# Redesigning a minibinder against the N-terminal domain of a TnsA endonuclease

The target is the TnsA endonuclease N-terminal domain-containing protein from Methylobacterium; TnsA proteins cut DNA during Tn7-type transposition. The site poses a mixed chemical problem. One target strand, running from Val29 to Arg34, offers an edge for backbone pairing but alternates greasy residues with arginines. Beside it lies a nonpolar patch of Ala80, Ala83, Leu84 and Leu86, and beyond that a more varied surface with Trp23, Tyr47, Gln49, Cys54 and Phe56. A binder must cover the greasy parts, answer the positive charge and leave few polar groups unsatisfied.

The target sequence is: MRLRSRLEYRHAMLCELDGDVAWFCEEPVVIRYRLGDRLATHRVDAYVQTKLSCDFVELKYEDDAASAENEARWPWIARAVNALGLGYRVLTERHVIDSLRAETALAVFERRMTRLPELTRIRAIVDAVTERGSVSAGDLVAAFADCLDLNTVFALARHGHLAVDLDAAAGPGMGVRRGAGPFRRIGLAAGGDRS

The starting 84-residue binder is: MRRRRDRSAVLNTDDDNISLVITDDGRDVIFRYNGDDDRFVVEIVDDDDDDPDLLVEIDIRSRGAPFFLRFVQHLLERYLDDDD

The predicted pose of the binder on its target:
Amino acid sequence: MRLRSRLEYRHAMLCELDGDVAWFCEEPVVIRYRLGDRLATHRVDAYVQTKLSCDFVELKYEDDAASAENEARWPWIARAVNALGLGYRVLTERHVIDSLRAETALAVFERRMTRLPELTRIRAIVDAVTERGSVSAGDLVAAFADCLDLNTVFALARHGHLAVDLDAAAGPGMGVRRGAGPFRRIGLAAGGDRS
Amino acid sequence: MRRRRDRSAVLNTDDDNISLVITDDGRDVIFRYNGDDDRFVVEIVDDDDDDPDLLVEIDIRSRGAPFFLRFVQHLLERYLDDDD
């Protein structure tokens, strides 16, 4: 059994909360790719599917990502992966830990787990957001104060019913829109196995 | 480099193996199913090389099945979808 690194944990958290991510999984495959005149092996850290793209993702601390060995490898891997019509991204702690987006995702994820409202109330909440397009979390909470607080908004986002704006600070001013739906994610370790 | 992408596809079957070869701009993208061990393989090969530029192997019997379904669906949509 392989333990998640800090980078892997934070990346999965971002994917789980990102309303544009339709599906992701960790450690999807080991690939072999041409490196110069030889065939090299590479373990892919994640596969992320959005409406616009599908990407293989590499997670490395910045110093490691910028090492001479990795700088020599990245263009060969990227070229091969791009030929399949996939994107290739190298993400570091700058992206998945030390960014506003990452800090907001952590704040949302660390709120106390709250029981979800009954399905009929969830449907009403989603319909209200859909009708308005985008609404602040505070306004949504005020409209459904009998069953909804900020923690419940975040719980609904974790389950795919809503999507929160990860580029804003977590709080009542945060934008909320309709989520991709409750069955959009399948991650190997993305929330089911770390209780 | 061509204005309109030259793309062709050849489907091959024998006994326990199925392959689809899509030739795109001087490269072969080869999708293979190996019936002997239930592995799905995607390769990218230049014309004149014995070795692939990329090899992706998926064991579809095990934990690879969810990734396989998503990955192959995406690839087929990109290579077989005529939206030009």
């Amino acid at each position: 059994m392989r333990l998640r690194s800090r980078l892997e944990y934070r990346h999965a958290m971002l994917c789980e909360l990102d309303g544009d991510v339709a599906w992701f999984c960790e450690e999807p495959v080991v690939i072999r790719y041409r490196l110069g005149d030889r065939l090299a092996t590479h373990r892919v850290d994640a596969y992320v599917q959005t409406k616009l793209s599908c990407d293989f993702v590499e997670l490395k601390y910045e110093d490691d990502a910028a090492s001479a060995e990795n700088e020599a490898r990245w263009p060969w891997i990227a070229r091969a992966v791009n030929a399949l019509g996939l994107g290739y991204r190298v993400l570091t702690e700058r992206h998945v830990i030390d960014s506003l987006r990452a800090e907001t995702a952590l704040a949302v994820f660390e709120r106390r787990m709250t029981r979800l409202p009954e399905l009929t109330r969830i449907r009403a909440i989603v319909d209200a957001v859909t009708e308005r397009g985008s609404v602040s979390a505070g306004d949504l909470v005020a409209a459904f104060a009998d069953c909804l607080d900020l923690n419940t908004v975040f719980a609904l986002a974790r389950h795919g019913h809503l999507a929160v704006d990860l580029d804003a600070a977590a709080g009542p001013g945060m934008g909320v829109r309709r989520g991709a739906g409750p069955f959009r994610r399948i991650g190997l370790a993305a929330g089911g196995d770390r209780s | 480099m061509r204005r309109r992408r030259d793309r062709s596809a050849v489907l091959n079957t024998d006994d326990d193996n199925i392959s689809l070869v899509i030739t795109d701009d001087g490269r072969d993208v080869i999708f293979r199913y190996n019936g002997d061990d239930d592995r799905f393989v995607v390769e990218i090969v230049d014309d004149d090389d014995d070795d692939p530029d990329l090899l992706v192997e998926i064991d579809i019997r095990s934990r690879g099945a969810p990734f396989f379904l998503r990955f192959v669906q995406h690839l087929l949509e990109r290579y077989l979808d005529d939206d030009d």

The starting binder meets this surface with two elements. Its strand from Asp53 to Val56 pairs with the target strand, and its helix, from Phe67 to Tyr79, lies across the patch and the mixed surface. Every structure here is a model, and every effect on binding is a computed judgement drawn from a structure prediction's view of the interface, not a measurement.

1. The first variant carries E57I + D59T + P66A. In the starting binder, Glu57 on the pairing strand only grazes the target's Val29, Asp59 on the same strand has no steady partner, and Pro66 at the head of the helix lightly touches the target's Trp23. The variant ranks lower, so the starting binder remains the incumbent. The model does not settle on a trustworthy placement, so no new contacts can be read, and the three mutations cannot be told apart.

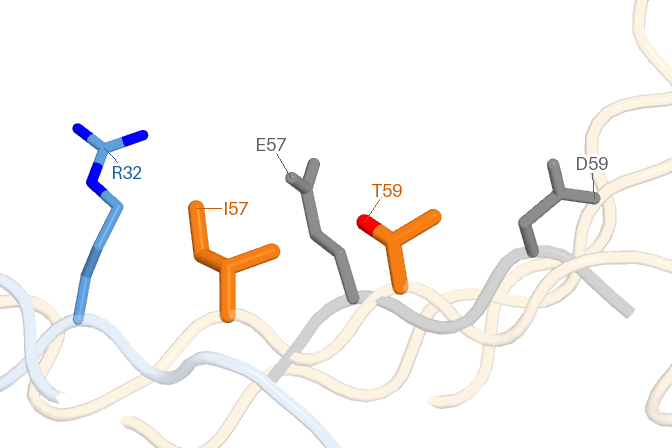
E57I and D59T, with the variant laid onto the earlier design's pose: old side chains in gray, new ones in orange and the target's Arg32 in blue. Dashes in these pictures mark polar contacts in a single prediction; the text counts only contacts that most of the models share.

2. The next variant is R27Y, on a binder strand at the edge of the interface, where Arg27 makes light contact with the target's Arg79 and Ala83. It is a poorer predicted binder, and Arg27 stays. Tyr27 finds no steady partner. Elsewhere the binder's Phe67 no longer packs against the target's Phe56 and Arg70 loses its hydrogen bond to the target's Gln49, while Ile58 and Arg63 pick up new contacts. With gains and losses this scattered, the contacts do not clearly explain the drop.

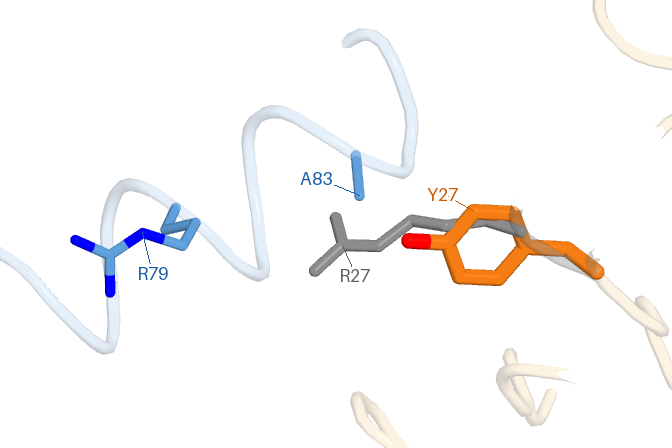
R27Y beside the target's Arg79 and Ala83.

3. P52A changes the loop just before the pairing strand, where Pro52 packs against the target's Leu39. The predicted effect is strongly negative, and the incumbent keeps its proline. The model gives no dependable pose for Ala52. Proline is the more rigid residue, so one possible reason is that alanine loosens the loop leading into the strand.

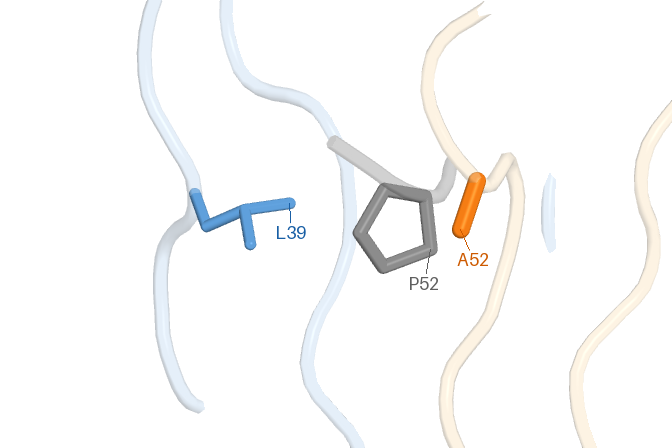
P52A beside the target's Leu39.

4. F71L sits mid-helix, where Phe71 packs against the target's Leu84 and Leu86. On its own, this mutation is predicted to be damaging, and Phe71 is retained. The placement is again uncertain. Leucine is greasy but smaller than phenylalanine, so it may cover less of the patch when everything around it is unchanged.

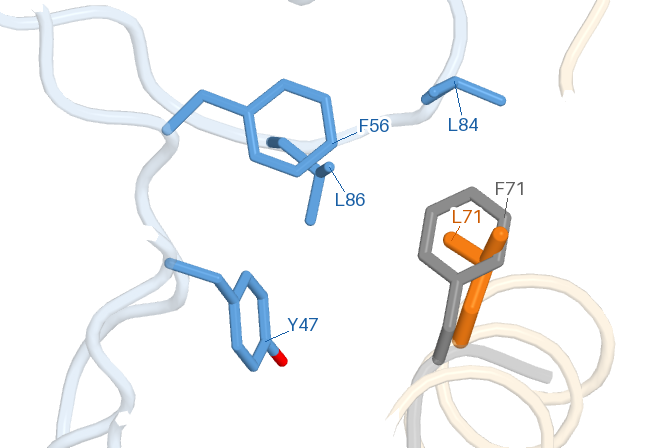
F71L beside the target's Tyr47, Phe56, Leu84 and Leu86.

5. Here F71L returns alongside two other mutations, as I44L + D59T + F71L. Ile44, on the strand neighboring the pairing strand, packs against the target's Ala83 and Leu84; Asp59 has no steady partner; Phe71 covers the target's Leu84 and Leu86. This variant is a better predicted binder and becomes the incumbent with all three mutations. The binder shifts on the target. Leu44 keeps both of its partners, Thr59 pairs backbone to backbone with the target's Val30, and Leu71 holds on to Leu86. Val56 now reaches the target's Ala80 and Leu84, although Asp49 gives up its salt bridge with the target's Arg34 and Pro52 leaves Leu39. The shift may be what lets leucine work at 71, but the credit belongs to the set.

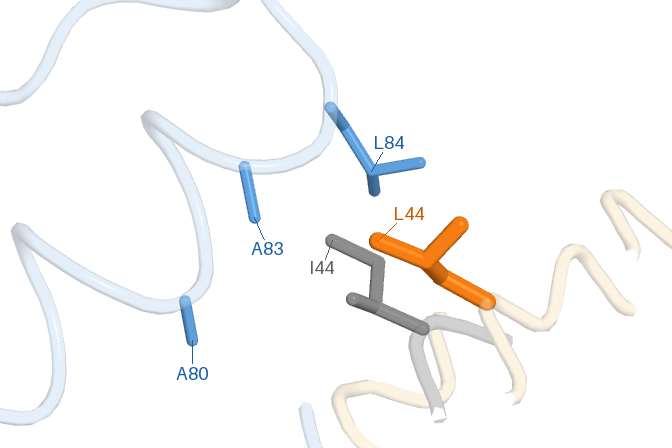
I44L beside the target's Ala80, Ala83 and Leu84.

6. E57I is now tried alone. In the shifted pose, Glu57 does far more than before: it pairs backbone to backbone with the target's Arg32, packs against it and forms a salt bridge with it. The variant ranks far lower, and Glu57 stays. No reliable pose emerges for Ile57. Isoleucine offers nothing polar or charged to an arginine, which is a likely part of the problem.

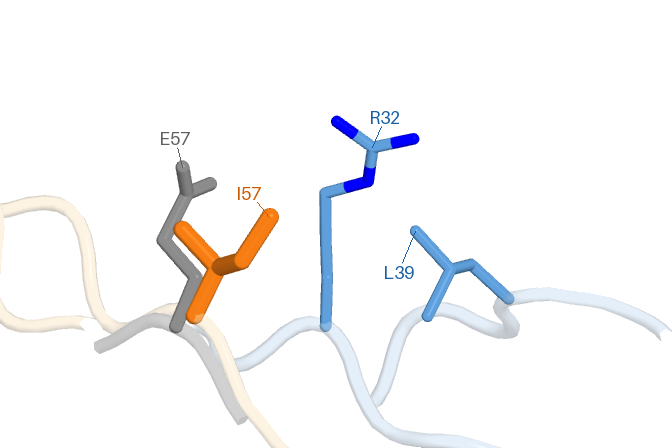
E57I beside the target's Arg32 and Leu39.

7. L54H alters the start of the pairing strand, where Leu54 packs against the target's Leu39 and its backbone hydrogen-bonds to the target's Arg34. The mutation is predicted to be damaging, so the incumbent is unchanged. His54 has no steady contact, and a new touch between the binder's Arg70 and the target's Ile186 does not make up for it. Histidine is more polar than leucine and probably suits a greasy neighbor less well.

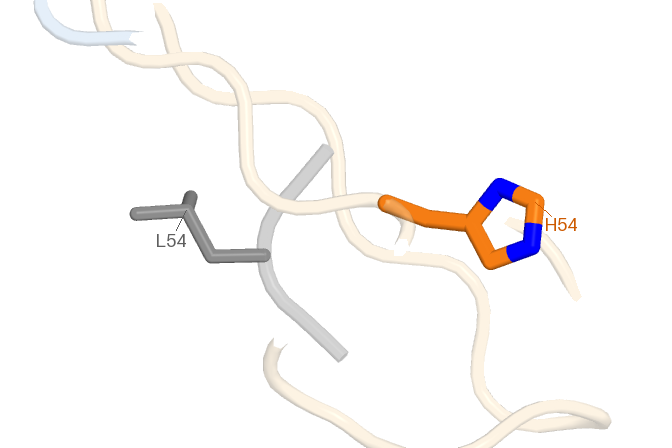
L54H, with the old binder laid onto the new pose and no target residue close enough to be drawn.

8. T59W tests a much larger side chain where Thr59 pairs through its backbone with the target's Val30. The variant ranks level with the incumbent, which keeps threonine. Trp59 preserves the backbone pairing and adds packing against the target's Val30 and Arg32. Why that extra contact brings no predicted gain is not evident from the model.

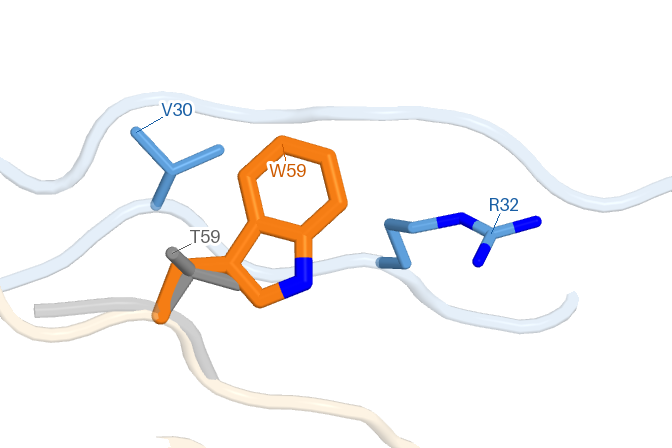
T59W beside the target's Val30 and Arg32.

9. V29L lies on a binder strand at the margin of the site, where Val29 has no steady target contact. The predicted effect is positive, and Leu29 joins the incumbent. The new side chain just reaches the target's Leu84. Leucine is longer than valine and equally greasy, so it may add a little nonpolar cover, but the contact is slight, and Leu71 loses its hold on the target's Leu86 at the same time. The cause remains uncertain.

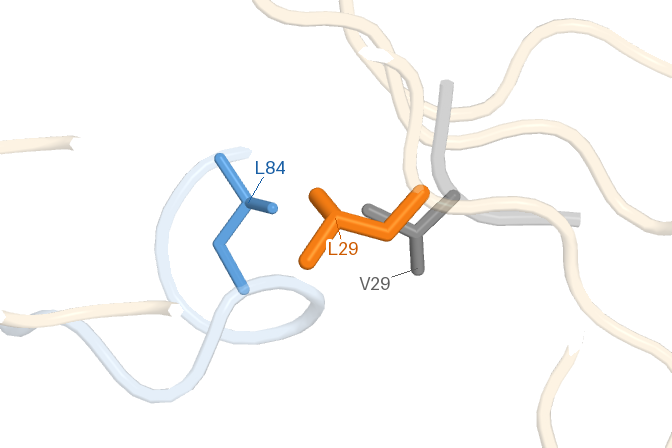
V29L beside the target's Leu84.

10. L75V is on the helix face toward the nonpolar patch, where Leu75 packs against the target's Leu86. This variant ranks higher and becomes the incumbent. Val75 touches both Leu84 and Leu86 of the target. Nearby, the binder's Val42 gains Leu84, while Leu71 and His74 both engage the target's Tyr47. Valine is smaller but still greasy, and perhaps lets the helix and its neighbors settle more closely.

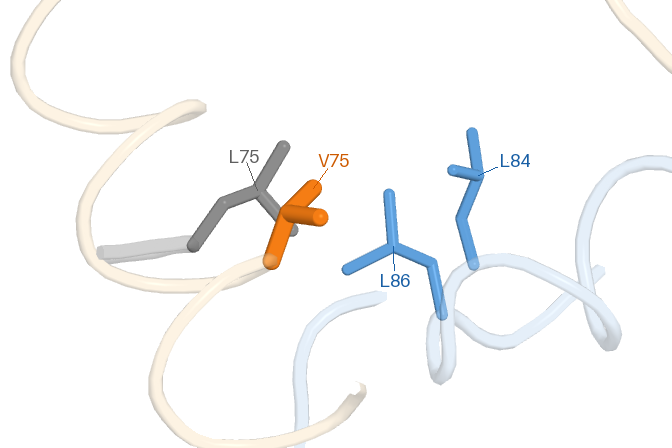
L75V beside the target's Leu84 and Leu86.

11. L55V + F67S + V75A trims three greasy side chains. Leu55 only grazes the target strand and Ala80; Phe67 packs against the target's Trp23, Cys25, Pro28, Val29 and Tyr47; Val75 covers Leu84 and Leu86. The variant is a far poorer predicted binder, and none of the three is kept. Ser67 has no steady partner, Ala75 retains Leu84 but not Leu86, and the pose shifts. Serine is small and polar, so the loss at 67 probably contributes, though the mutations were not separated.

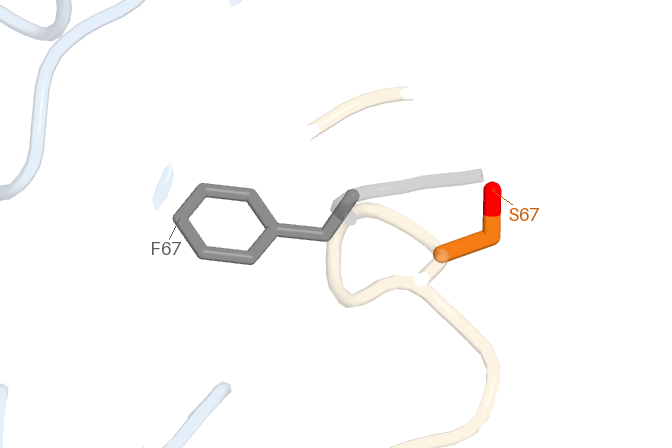
F67S, with the old binder laid onto the new pose and no target residue close enough to be drawn.

12. H74Q is on the helix, where His74 packs against the target's Trp23, Tyr47, Gln49 and Cys54 and hydrogen-bonds to Tyr47 and Gln49. The change is predicted to be tolerated, with no clear gain, and the incumbent keeps histidine. Gln74 retains packing against Gln49 and Cys54, and the binder's Arg78 now also touches Cys54. Glutamine is polar too, which may be why this mixed surface accepts it despite fewer contacts.

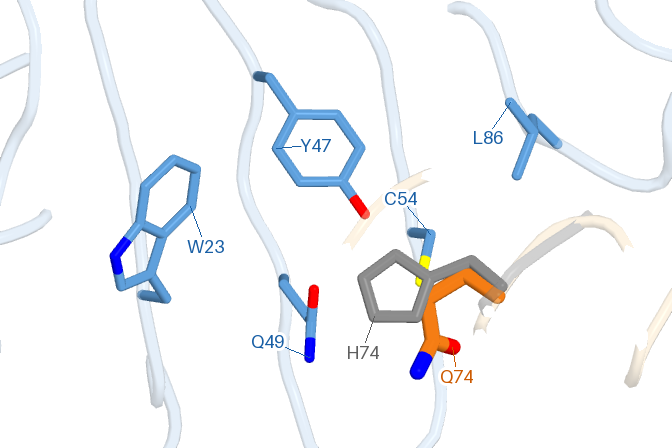
H74Q beside the target's Trp23, Tyr47, Gln49, Cys54 and Leu86.

13. T59E + R61H + R78I touches both ends of the interface. Thr59 pairs with the target's Val30. Arg61, in the loop after the pairing strand, packs along the target's Glu27 to Val30, forms a salt bridge with Glu27 and pairs through its backbone with Pro28. On the helix, the side chain of Arg78 hydrogen-bonds to the backbone of the target's Leu52 and packs against Gly85. The predicted effect is strongly negative, and all three original residues stay. Glu59 keeps its backbone pairing and Ile78 still meets Gly85, but His61 has no steady contact. Losing the charge match with Glu27 may well matter, though the other two mutations could share the blame.

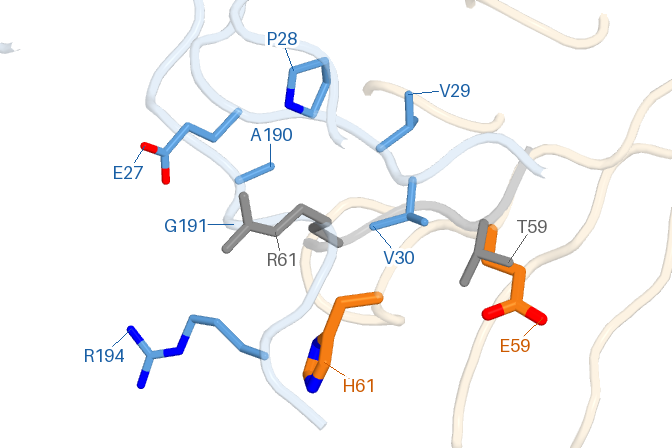
R61H and T59E beside the target's Glu27, Pro28, Val29, Val30, Ala190, Gly191 and Arg194.

14. R70N shortens a helix side chain that packs against the target's Trp23 and hydrogen-bonds to its Gln49. The variant is about equal to the incumbent, which keeps arginine. Asn70 makes the same two contacts, although His74 loses its hydrogen bond to the target's Tyr47 and Tyr79 leaves Leu84. Asparagine is also polar, which probably lets it stand in for arginine here.

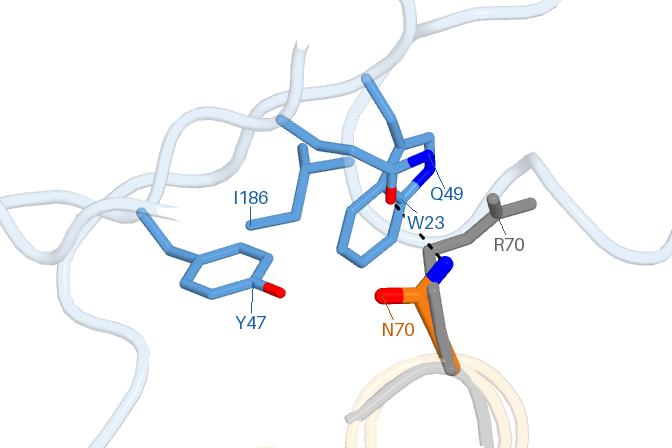
R70N beside the target's Trp23, Tyr47, Gln49 and Ile186.

15. I58L + I60L + R70N + H74Q joins the two helix mutations just described to two on the pairing strand. Ile58 packs against the target's Val29, Phe56 and Leu84, and Ile60 lightly touches Pro28 and Val29; Arg70 and His74 have the contacts already given. The combination is predicted to be advantageous, and all four mutations enter the incumbent. Leu58 keeps its partners and adds the target's Ile31, while Leu60 packs firmly on Val29. Asn70 and Gln74 behave as they did alone. Since each of those was neutral by itself, the leucines are the likelier source of the gain, but they were never tested apart from the helix pair.

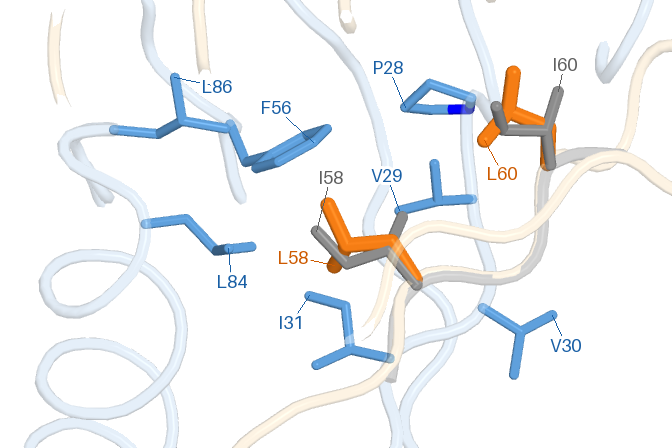
I58L and I60L beside the target's Pro28, Val29, Val30, Ile31, Phe56, Leu84 and Leu86.

16. E57K reverses the charge at the residue that pairs with, packs against and forms a salt bridge with the target's Arg32. The variant ranks about the same, and Glu57 stays. Lys57 keeps the backbone pairing but loses the packing and the salt bridge. The surviving backbone bond may be enough to hold the strand, which suggests that the salt bridge is not essential.

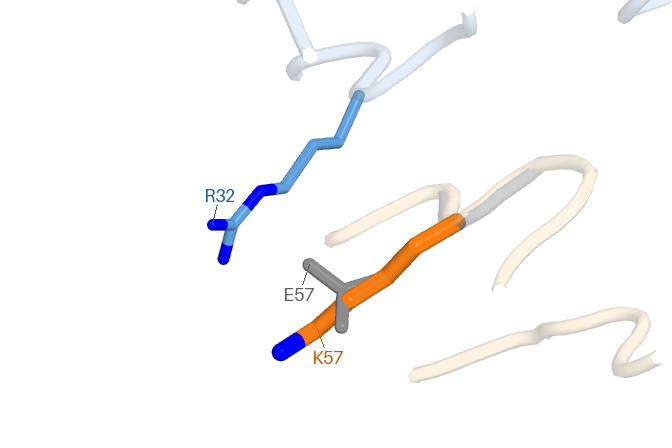
E57K beside the target's Arg32.

17. E57R + R61Q + F67W + R78S spans strand, loop and helix. Glu57 engages the target's Arg32; Arg61 engages Glu27 through Val30; Phe67 packs against Trp23, Cys25, Pro28 and Tyr47; Arg78 packs against Cys54 and Gly85. This is a poorer predicted binder, and the incumbent stands. Arg57 keeps its backbone pairing but brings like charge near Arg32, Gln61 loses the salt bridge with Glu27, and Ser78 barely reaches the target. Trp67 holds all four of Phe67's partners. The weakened contacts at 61 and 78 may contribute, but nothing here isolates them.

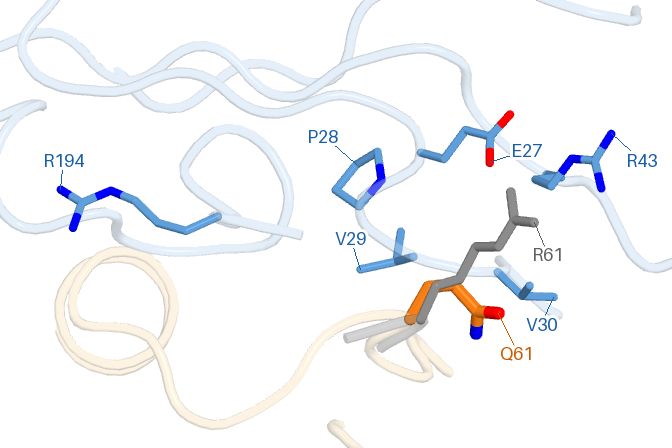
R61Q beside the target's Glu27, Pro28, Val29, Val30, Arg43 and Arg194.

18. R78K is a conservative change near the end of the helix, where Arg78 packs against the target's Cys54 and Gly85. It makes no real difference to predicted binding, and Arg78 is kept. Lys78 touches the same two residues. Both side chains are long and positively charged, which likely explains the tie.

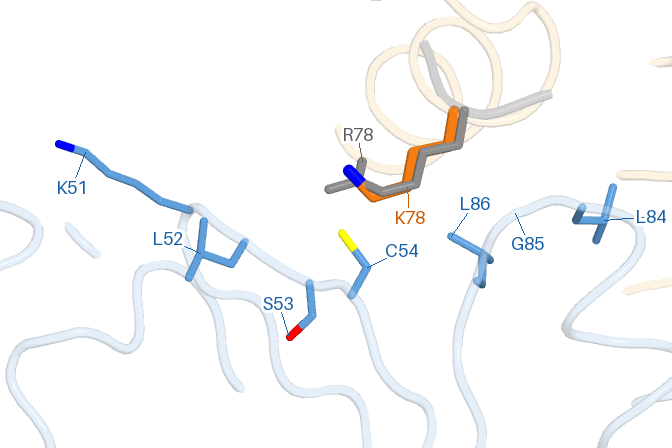
R78K beside the target's Lys51, Leu52, Ser53, Cys54, Leu84, Gly85 and Leu86.

The best design is therefore the variant from paragraph 15, which carries V29L + I44L + I58L + D59T + I60L + R70N + F71L + H74Q + L75V relative to the start. It is predicted to be a far better binder than the starting design, and its modelled interface is confident.

The final binder sequence is: MRRRRDRSAVLNTDDDNISLVITDDGRDLIFRYNGDDDRFVVELVDDDDDDPDLLVELTLRSRGAPFFLNLVQQVLERYLDDDD

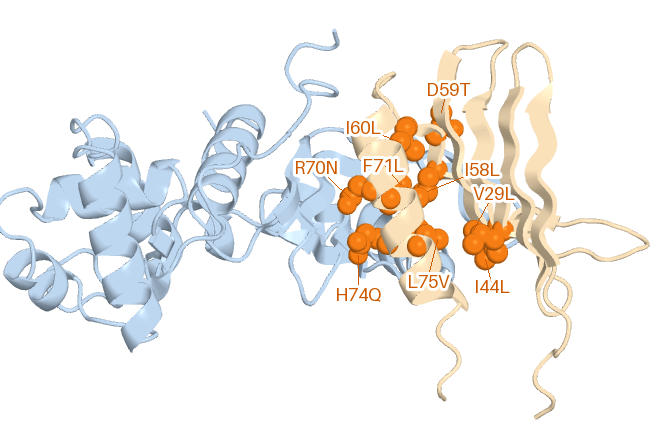
The whole final complex, with the target in pale blue, the binder in pale orange and the side chains that differ from the start shown as orange spheres.

What this target wants, as far as the predictions go, is a greasy strand and helix framed by polar and charged contacts. On the strands, they favor nonpolar side chains at 44, 54, 56, 58 and 60, facing the target's Val29, Ile31, Leu39, Ala80, Ala83 and Leu84. Histidine at 54 is best avoided; leucines at 58 and 60 look favorable, though only as part of a set. Position 59 pairs through its backbone and accepts threonine or tryptophan.

Beside the target's Arg32, position 57 tolerates glutamate or lysine, but isoleucine is predicted to be very costly. Arginine at 61 matches the target's Glu27, and the variants that replaced it ranked lower, always with other changes present. Proline at 52 looks worth keeping, since alanine there was strongly unfavorable in the starting design.

On the helix, the predictions favor a large aromatic residue at 67 and valine at 75. Leucine at 71 depends on its surroundings: it did poorly alone and well in company. Positions 70 and 74 want polar side chains, where asparagine and glutamine serve about as well as arginine and histidine. Position 78 suits a long, positively charged residue; serine and isoleucine appeared only in poorer combinations, so the case against them is suggestive rather than settled.